Researcher: The target is a beta-lactamase superfamily domain-containing protein from Modestobacter sp. DSM 44400.

Its sequence: MRMTVVGSGDAFGSGGRFQTCIALASDQASPPRVLLDCGATSLTALRHQEIETNSVDAVVLSHLHGDNFGGLPFLVLDGQFRRRTRDLIVVGPPGTQNRLEQTMEALYPGSSTVQRRFDVRIVEHLDRQTVEVDGLRVTPFEVRHASSDREGVAAR

The starting 91-residue minibinder: GPVERYRATAGGTLFEITQLDSRGRLRIDVDAPADITIRYRFEDDRDDDDDDRFRTRLEIEIRIDDGATLRVVIRHDPDDDDAEIDVRVRD

Predicted starting complex, target first:
């Protein structure tokens, strides 16, 4: 297994870092098949690491903040114009499909309804679900502590 | 800066960690099958009326069949004006 942290930065470019994106390959000879998060700067960060974005089968989102999600519209558009044919699976919390459609429409009106050579398939989870891609087993979940809730109620 | 490589053994499994740059980019190689858990934590400073600051923590755990684990923690803390990445290997 190879994991490449191509970016670990926040939303604000602190330290001149790329936003969160982690690429996973089943071995050192395989191209990355899974991304953990895809921030707004992640496409550039993937290029810096010479990672072929069209070989990515799945994006697993930890949550829907722009520094973890915001590169996803550009990943989809990159596939459209670079002759991607492999379907893209996006695993994320409830609201992922609506957020992607809204963001794509805001950036490129009409882009959310384009018929591509590949499908973008959204899997919204409410609880821990293991995703298996090319022998990589990934279990996402979110624990959130709201600032106004001192009793520790977590929202997922 | 120079590329740094770290090797660690846990549970008989070799982990190789390569620092790709000084800006929080790295590569981890494990010559074994692994289960990967990703967990997001929102850790807020409990007082919204002063300063709505919050800390976020992304935890990635790589577990090997022999019980060895590697954890990558990405922490964003507005007080530090920086992002922090921490990597630990355990038996």
């Amino acid at each position: 297994m190879r994991m490449t942290v191509v970016g670990s930065g926040d939303a604000f470019g602190s330290g001149g870092r790329f936003q969160t994106c982690i690429a996973l390959a089943s071995d050192q000879a395989s191209p990355p098949r899974v991304l953990l998060d895809c921030g707004a700067t992640s496409l550039t960060a993937l290029r810096h690491q010479e990672i072929e974005t069209n070989s990515v089968d799945a994006v697993v989102l930890s949550h829907l903040h722009g520094d973890n999600f915001g590169g996803l519209p550009f990943l989809v558009l990159d596939g459209q114009f670079r002759r991607r044919t492999r379907d893209l699976i996006v695993v994320g919390p409830p609201g992922t499909q609506n957020r992607l459609e809204q963001t794509m429409e805001a950036l490129y009106p009409g882009s959310s309804t384009v018929q591509r050579r590949f499908d973008v398939r959204i899997v919204e989870h409410l609880d821990r679900q293991t995703v298996e891609v090319d022998g990589l087993r990934v279990t996402p979940f979110e624990v959130r502590h709201a600032s106004s809730d001192r009793e520790g109620v977590a929202a997922r | 800066g120079p590329v740094e490589r770290y090797r660690a053994t846990a549970g008989g499994t070799l982990f190789e960690i390569t620092q790709l740059d000084s800006r929080g980019r790295l590569r981890i190689d494990v010559d074994a099958p692994a289960d990967i858990t990703i967990r997001y934590r929102f850790e807020d400073d409990r007082d919204d009326d002063d300063d709505d600051r919050f800390r976020t923590r992304l935890e990635i755990e790589i577990r090997i069949d022999d019980g060895a684990t590697l954890r990558v923690v990405i922490r964003h803390d507005p007080d530090d004006d920086d992002a922090e990445i921490d990597v630990r290997v355990r038996d």

Where is the site?

Modeller: Every structure and effect here is a prediction, with no binding measurements behind it. Binder strand 3 pairs with the backbone of target Met1, Met3 and Val5, strand 4 follows target Arg137 to Val143, and other parts reach the target loop spanning Ser8 to Arg17.

Researcher: What do the binder swaps p.Ile38Val and p.Ile85Met do?

Modeller: The predicted effect is neutral. On strand 4, the shorter Val38 loses target Val138 but keeps Leu36 and its backbone pairing. On strand 7, Met85 meets target Val5 as isoleucine does. The starting design remains the current lead.

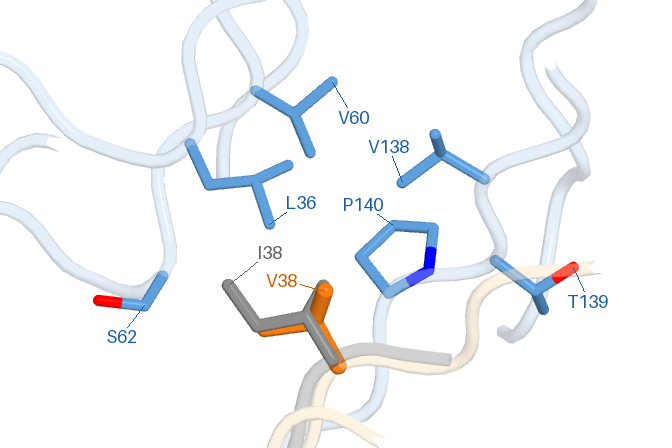
The p.Ile38Val swap near target Leu36 and Val138, with the old side chain gray, the new orange and target residues blue. Each close-up shows one of several predicted models, with close polar atoms joined by dashes; the text follows the consensus of the predictions, so the two can differ.

Researcher: And p.Leu20Ile with p.Asp52Glu?

Modeller: Essentially no change is predicted. Both lie in loops: Ile20 firms up a faint contact with target Gln49, while neither acid at position 52 engages the target steadily.

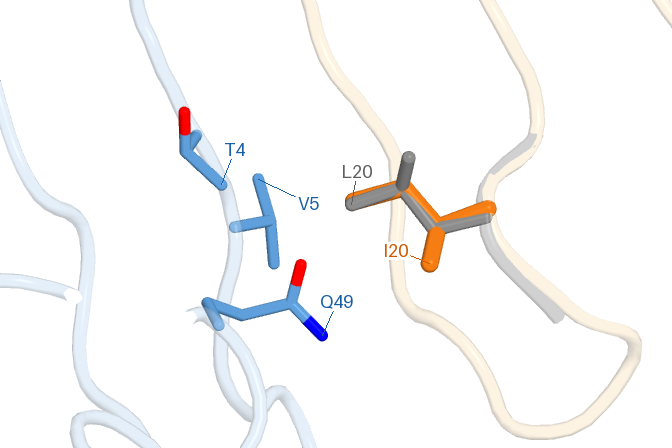
The p.Leu20Ile swap beside target Thr4, Val5 and Gln49.

Researcher: What about p.Phe42Val and p.Leu58Asp, on strands 4 and 5?

Modeller: This variant comes out neutral, although the pose moves. Position 42 only grazes the target either way, and position 58 trades light contacts around target Ile22 for contact with Ser8.

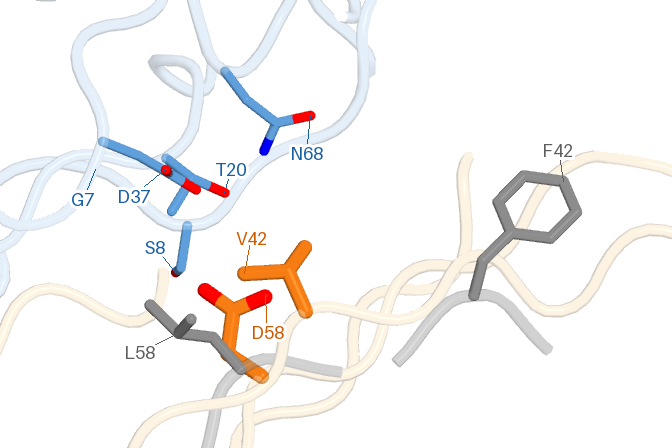
Both p.Phe42Val and p.Leu58Asp near target Ser8 and Thr20, with the old binder overlaid on the new pose.

Researcher: Suppose we take p.Asp29Tyr and p.Tyr40Asn?

Modeller: The predicted effect is negative. On strand 3, uncharged Tyr29 cannot keep the salt bridge to target Arg2. On strand 4, Asn40 loses tyrosine's contacts around target His63 and pairs with the Glu151 backbone in a shifted pose. Either loss could matter.

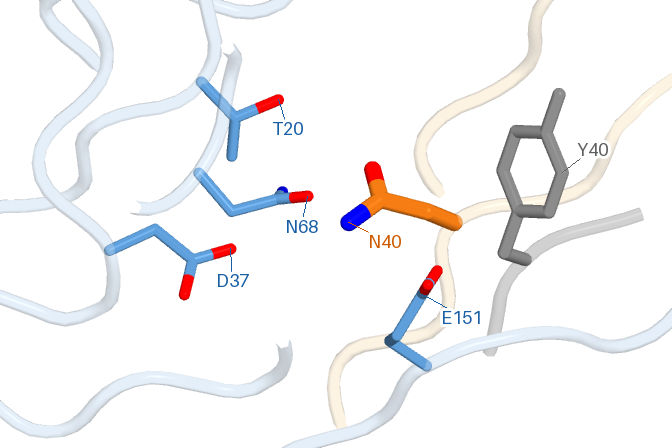
The p.Tyr40Asn swap, overlaid near target Thr20 and Glu151.

Researcher: How do p.Ala34Val and p.Phe42Glu fare?

Modeller: Their predicted effect is positive, making this the current lead. Loop residue Val34 rests against target Met1, which alanine only brushes. Glu42 replaces phenylalanine's glancing contacts with backbone hydrogen bonds to target Arg144 and Ala146. Added hydrophobic contact or longer strand pairing could explain the gain.

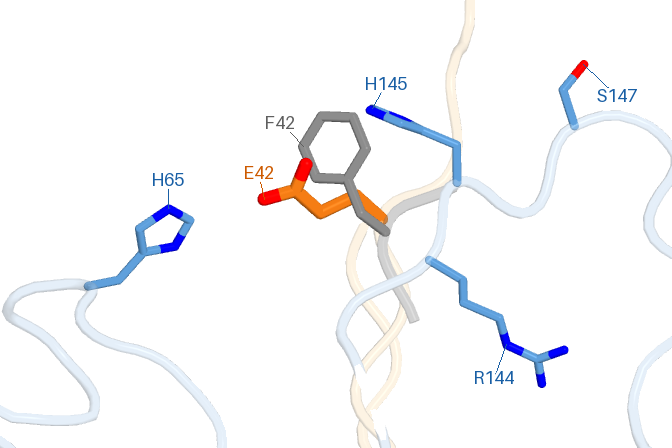
The p.Phe42Glu swap beside target Arg144, His145 and Ser147.

Researcher: On that background, what about p.Leu20Met and p.Arg27Lys?

Modeller: Together they have a negative predicted effect. Met20 leans more on target Gln49, and Lys27 on strand 3 still puts positive charge beside target Arg2. Hydrogen bonds to target Gly9 and Arg17 disappear elsewhere, which may be the cost.

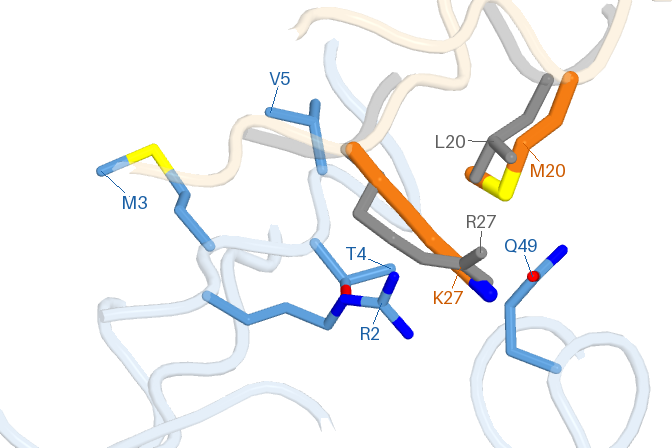
Both p.Arg27Lys and p.Leu20Met near target Arg2, Thr4 and Gln49.

Researcher: And p.Glu42Ser with p.Ala83Ser?

Modeller: The prediction stays about level. Ser42 loses glutamate's backbone bonds, while loop residue Ser83 adds a hydrogen bond to target Arg17 and leaves Gly9. These may offset each other, or the pairing at 42 may matter little.

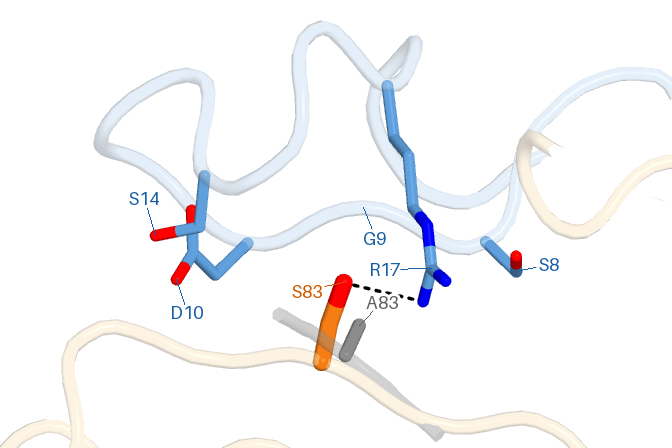
The p.Ala83Ser swap beside target Gly9 and Arg17.

Researcher: What if p.Glu42Ser comes with p.Leu26Ile?

Modeller: Again the predicted effect is neutral. Ile26 preserves leucine's backbone and side-chain contacts with target Val5. The pose shifts, and Ser42 bonds to target Asn68 instead, suggesting that the pairing at 42 is replaceable.

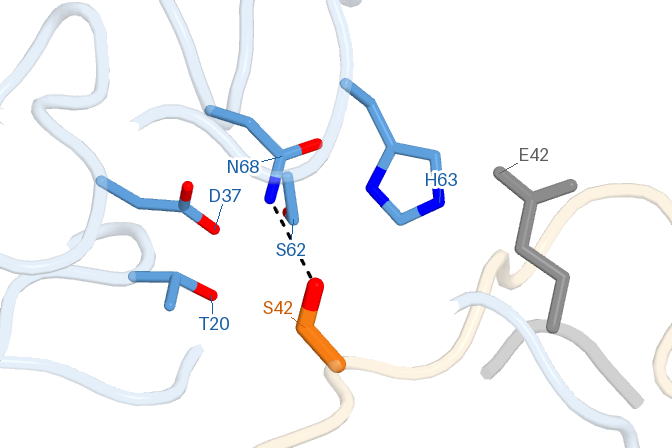
The p.Glu42Ser swap, overlaid near target His63 and Asn68.

Researcher: What follows from p.Arg25Trp and p.Glu59Tyr?

Modeller: A negative effect is predicted. Loop residue Trp25 stays against target Phe18 and bonds to the Val6 backbone, but the binder moves, losing its Gly24 bond to target Ser8. The bulky ring may be responsible, though position 59, without steady target contact, could act indirectly.

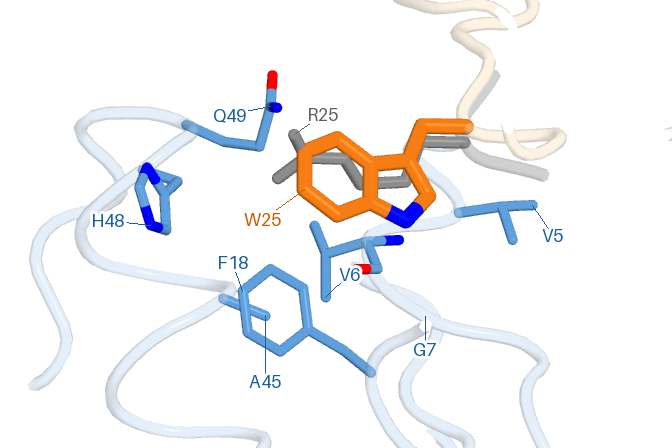
The p.Arg25Trp swap among target Val6, Phe18 and His48.

Researcher: How about p.Tyr40Phe and p.Ile60Thr?

Modeller: The predicted effect is strongly negative. Lacking the hydroxyl, Phe40 leaves target His63 for Val60, Leu61 and Leu126, and the strand pairing slips. On strand 5, Thr60 exchanges target Ile22 and Leu36 for Met3. A smaller, polar residue probably suits that hydrophobic patch poorly, but neither swap is isolated.

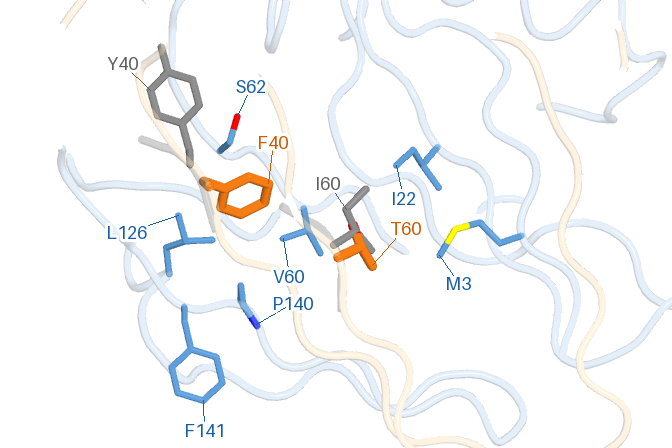
Both p.Tyr40Phe and p.Ile60Thr near target Met3, Ile22 and Leu126.

Researcher: And p.Arg63Lys with p.Ala83Val?

Modeller: This variant roughly ties the current lead. On strand 5, Lys63 avoids arginine's like-charge approach to target Arg156, while Val83 loses the backbone bond to target Arg17. Relief and loss may cancel.

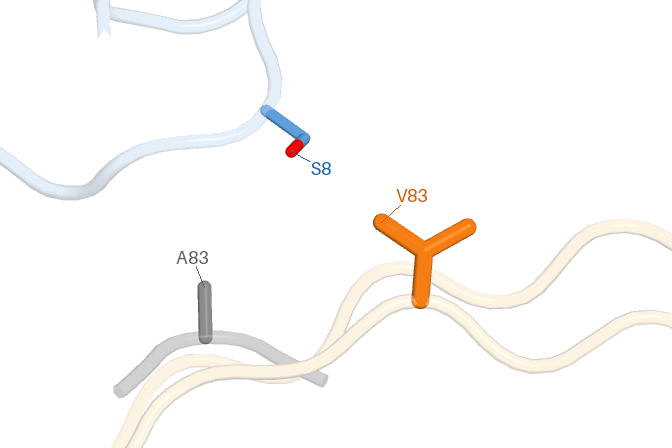
The p.Ala83Val swap, overlaid beside target Ser8.

Researcher: What happens with p.Ile28Asn and p.Tyr40Thr?

Modeller: They have a large negative predicted effect. In the current lead, Ile28 lies against target Met3, and Tyr40 against target His63 and Val143. The variant cannot be placed reliably, so its contacts are unknown and lost hydrophobic cover is only a plausible cause.

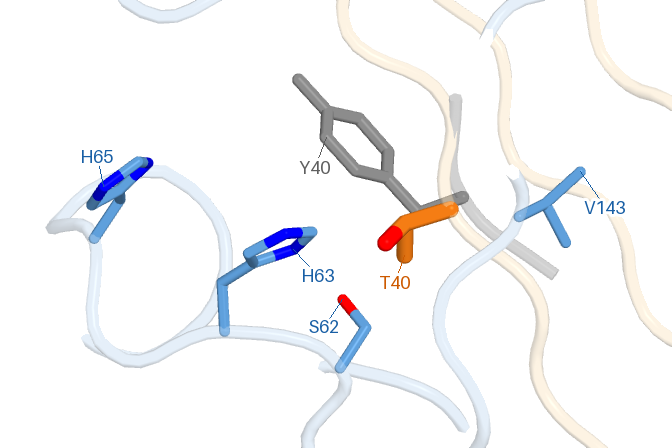
The p.Tyr40Thr swap with target His63 and Val143.

Researcher: And p.Arg25Thr with p.Tyr40Lys?

Modeller: Here the predicted effect is positive, and this becomes the current lead. Thr25 leaves target Val6 and Phe18 for Gln49. Lys40 gives up tyrosine's contacts and hydrogen-bonds to target Thr20 and the Gly9 backbone, partners suited to a flexible chain ending in an amine. The pose also shifts, bringing binder Ile36 onto target Met3 and binder Ile38 onto target Ile22. The credit belongs to the pair.

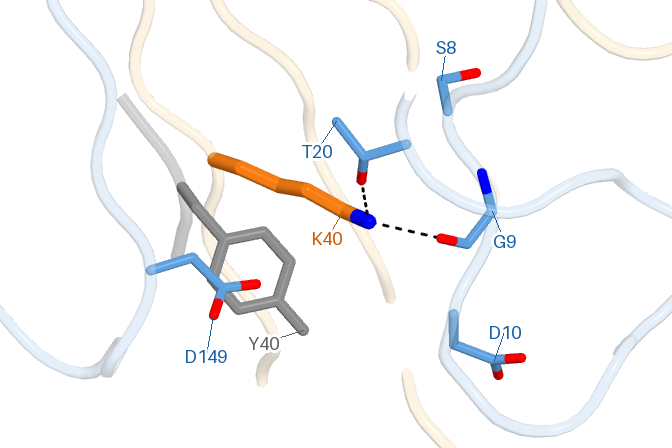
The p.Tyr40Lys swap, overlaid near target Gly9 and Thr20.

Researcher: From there, what do p.Arg27Trp and p.Asp29Tyr do?

Modeller: The effect is predicted to be negative. Trp27 removes a like charge beside target Arg2, but Tyr29 forfeits the salt bridge to it. Both variants with Tyr29 do worse, which suggests that the bridge matters without proving it.

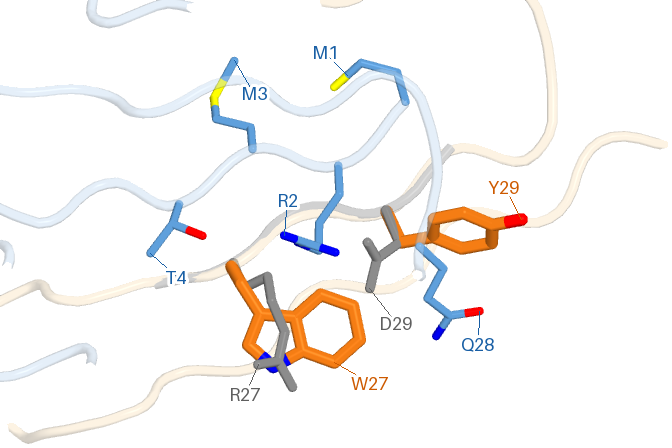
Both p.Arg27Trp and p.Asp29Tyr beside target Arg2 and Gln28.

Researcher: What about p.Ile36Arg and p.Glu42Gln?

Modeller: That pair's predicted effect is negative. On strand 4, Arg36 abandons isoleucine's hold on target Met1 and Met3, a greasy surface probably unsuited to charge. Gln42 escapes the like charge of target Asp67 and bonds to Thr20, but in the altered pose binder Lys40 loses its bonds to target Gly9 and Thr20.

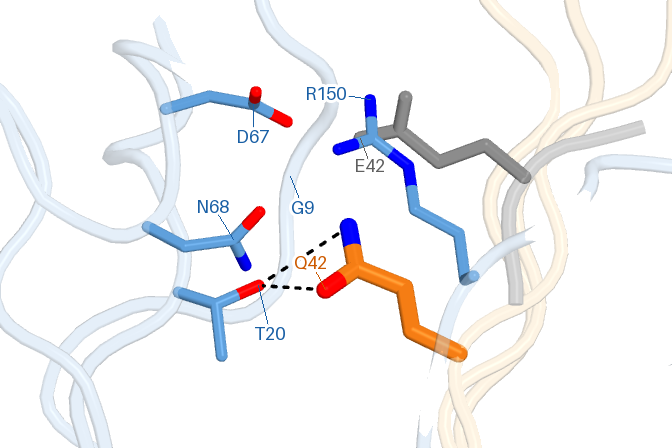
The p.Glu42Gln swap, overlaid near target Thr20, Asp67 and Arg150.

Researcher: And p.Arg27Gln with p.Ile38Val?

Modeller: No appreciable effect is predicted. Gln27 still touches target Arg2, now without like charge, and Val38 still reaches target Ile22. Removing that repulsion brings no evident gain in this pair.

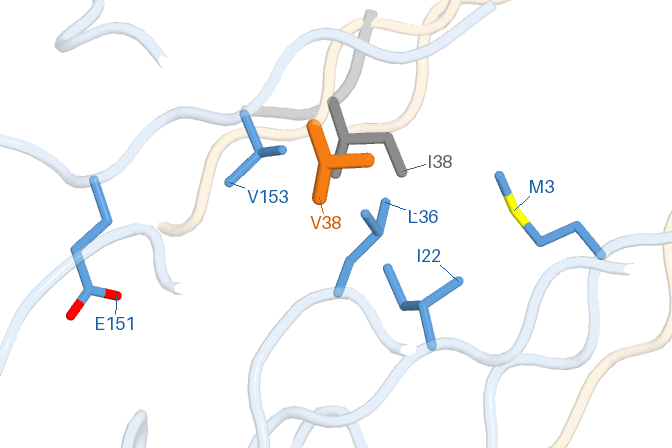
The p.Ile38Val swap among target Met3, Ile22 and Leu36.

Researcher: How do p.Ile36Val and p.Asp44Ile compare?

Modeller: Their predicted effect is neutral. Val36 loses target Met1 and Ala155 but keeps Met3 and gains backbone bonds to Arg137 and Thr139. Further along strand 4, Ile44 merely skims target Ser147, where aspartate makes no lasting contact.

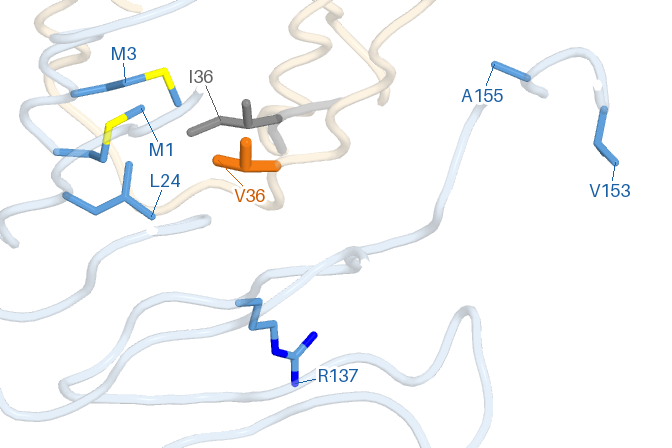
The p.Ile36Val swap near target Met1, Met3 and Arg137.

Researcher: Which design is best overall?

Modeller: The one carrying p.Arg25Thr, p.Ala34Val, p.Tyr40Lys and p.Phe42Glu. Its predicted effect relative to the start is positive, and its interface is modelled with confidence.

Its sequence: GPVERYRATAGGTLFEITQLDSRGTLRIDVDAPVDITIRKREEDDRDDDDDDRFRTRLEIEIRIDDGATLRVVIRHDPDDDDAEIDVRVRD

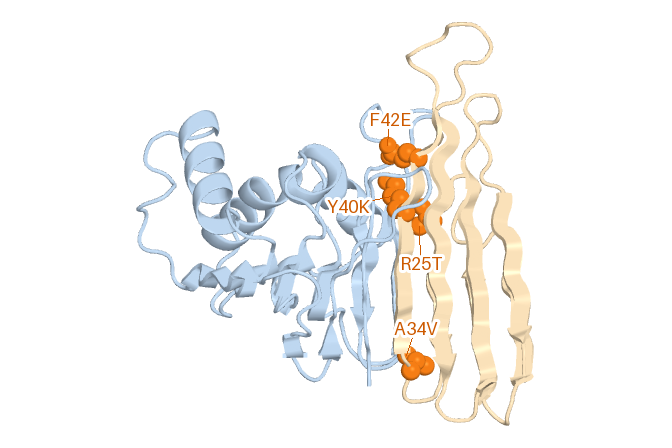
The final complex, with the target pale blue, the binder pale orange and side chains that differ from the start as orange spheres.

Researcher: So what does this target want from a binder?

Modeller: The predictions favor a strand paired with target Met1 to Val5, bearing hydrophobic side chains at binder positions 26, 28 and 30, and an acid at 29 facing target Arg2. They favor aliphatic residues at binder 34, 36, 38 and 60 to cover target Met1, Met3 and Ile22, with valine tolerated at 36 and 38. Toward the target's loops they favor hydrogen bonding: binder Lys40, introduced alongside Thr25, reaches target Gly9 and Thr20, while binder His76 meets target Ser8 and Arg17. Binder position 42 appears more forgiving.

Because the swaps come in pairs, the cautions are inferences. Avoid losing the acid at 29, adding a bulky ring at 25, or putting polar or charged side chains at 28, 36 or 60.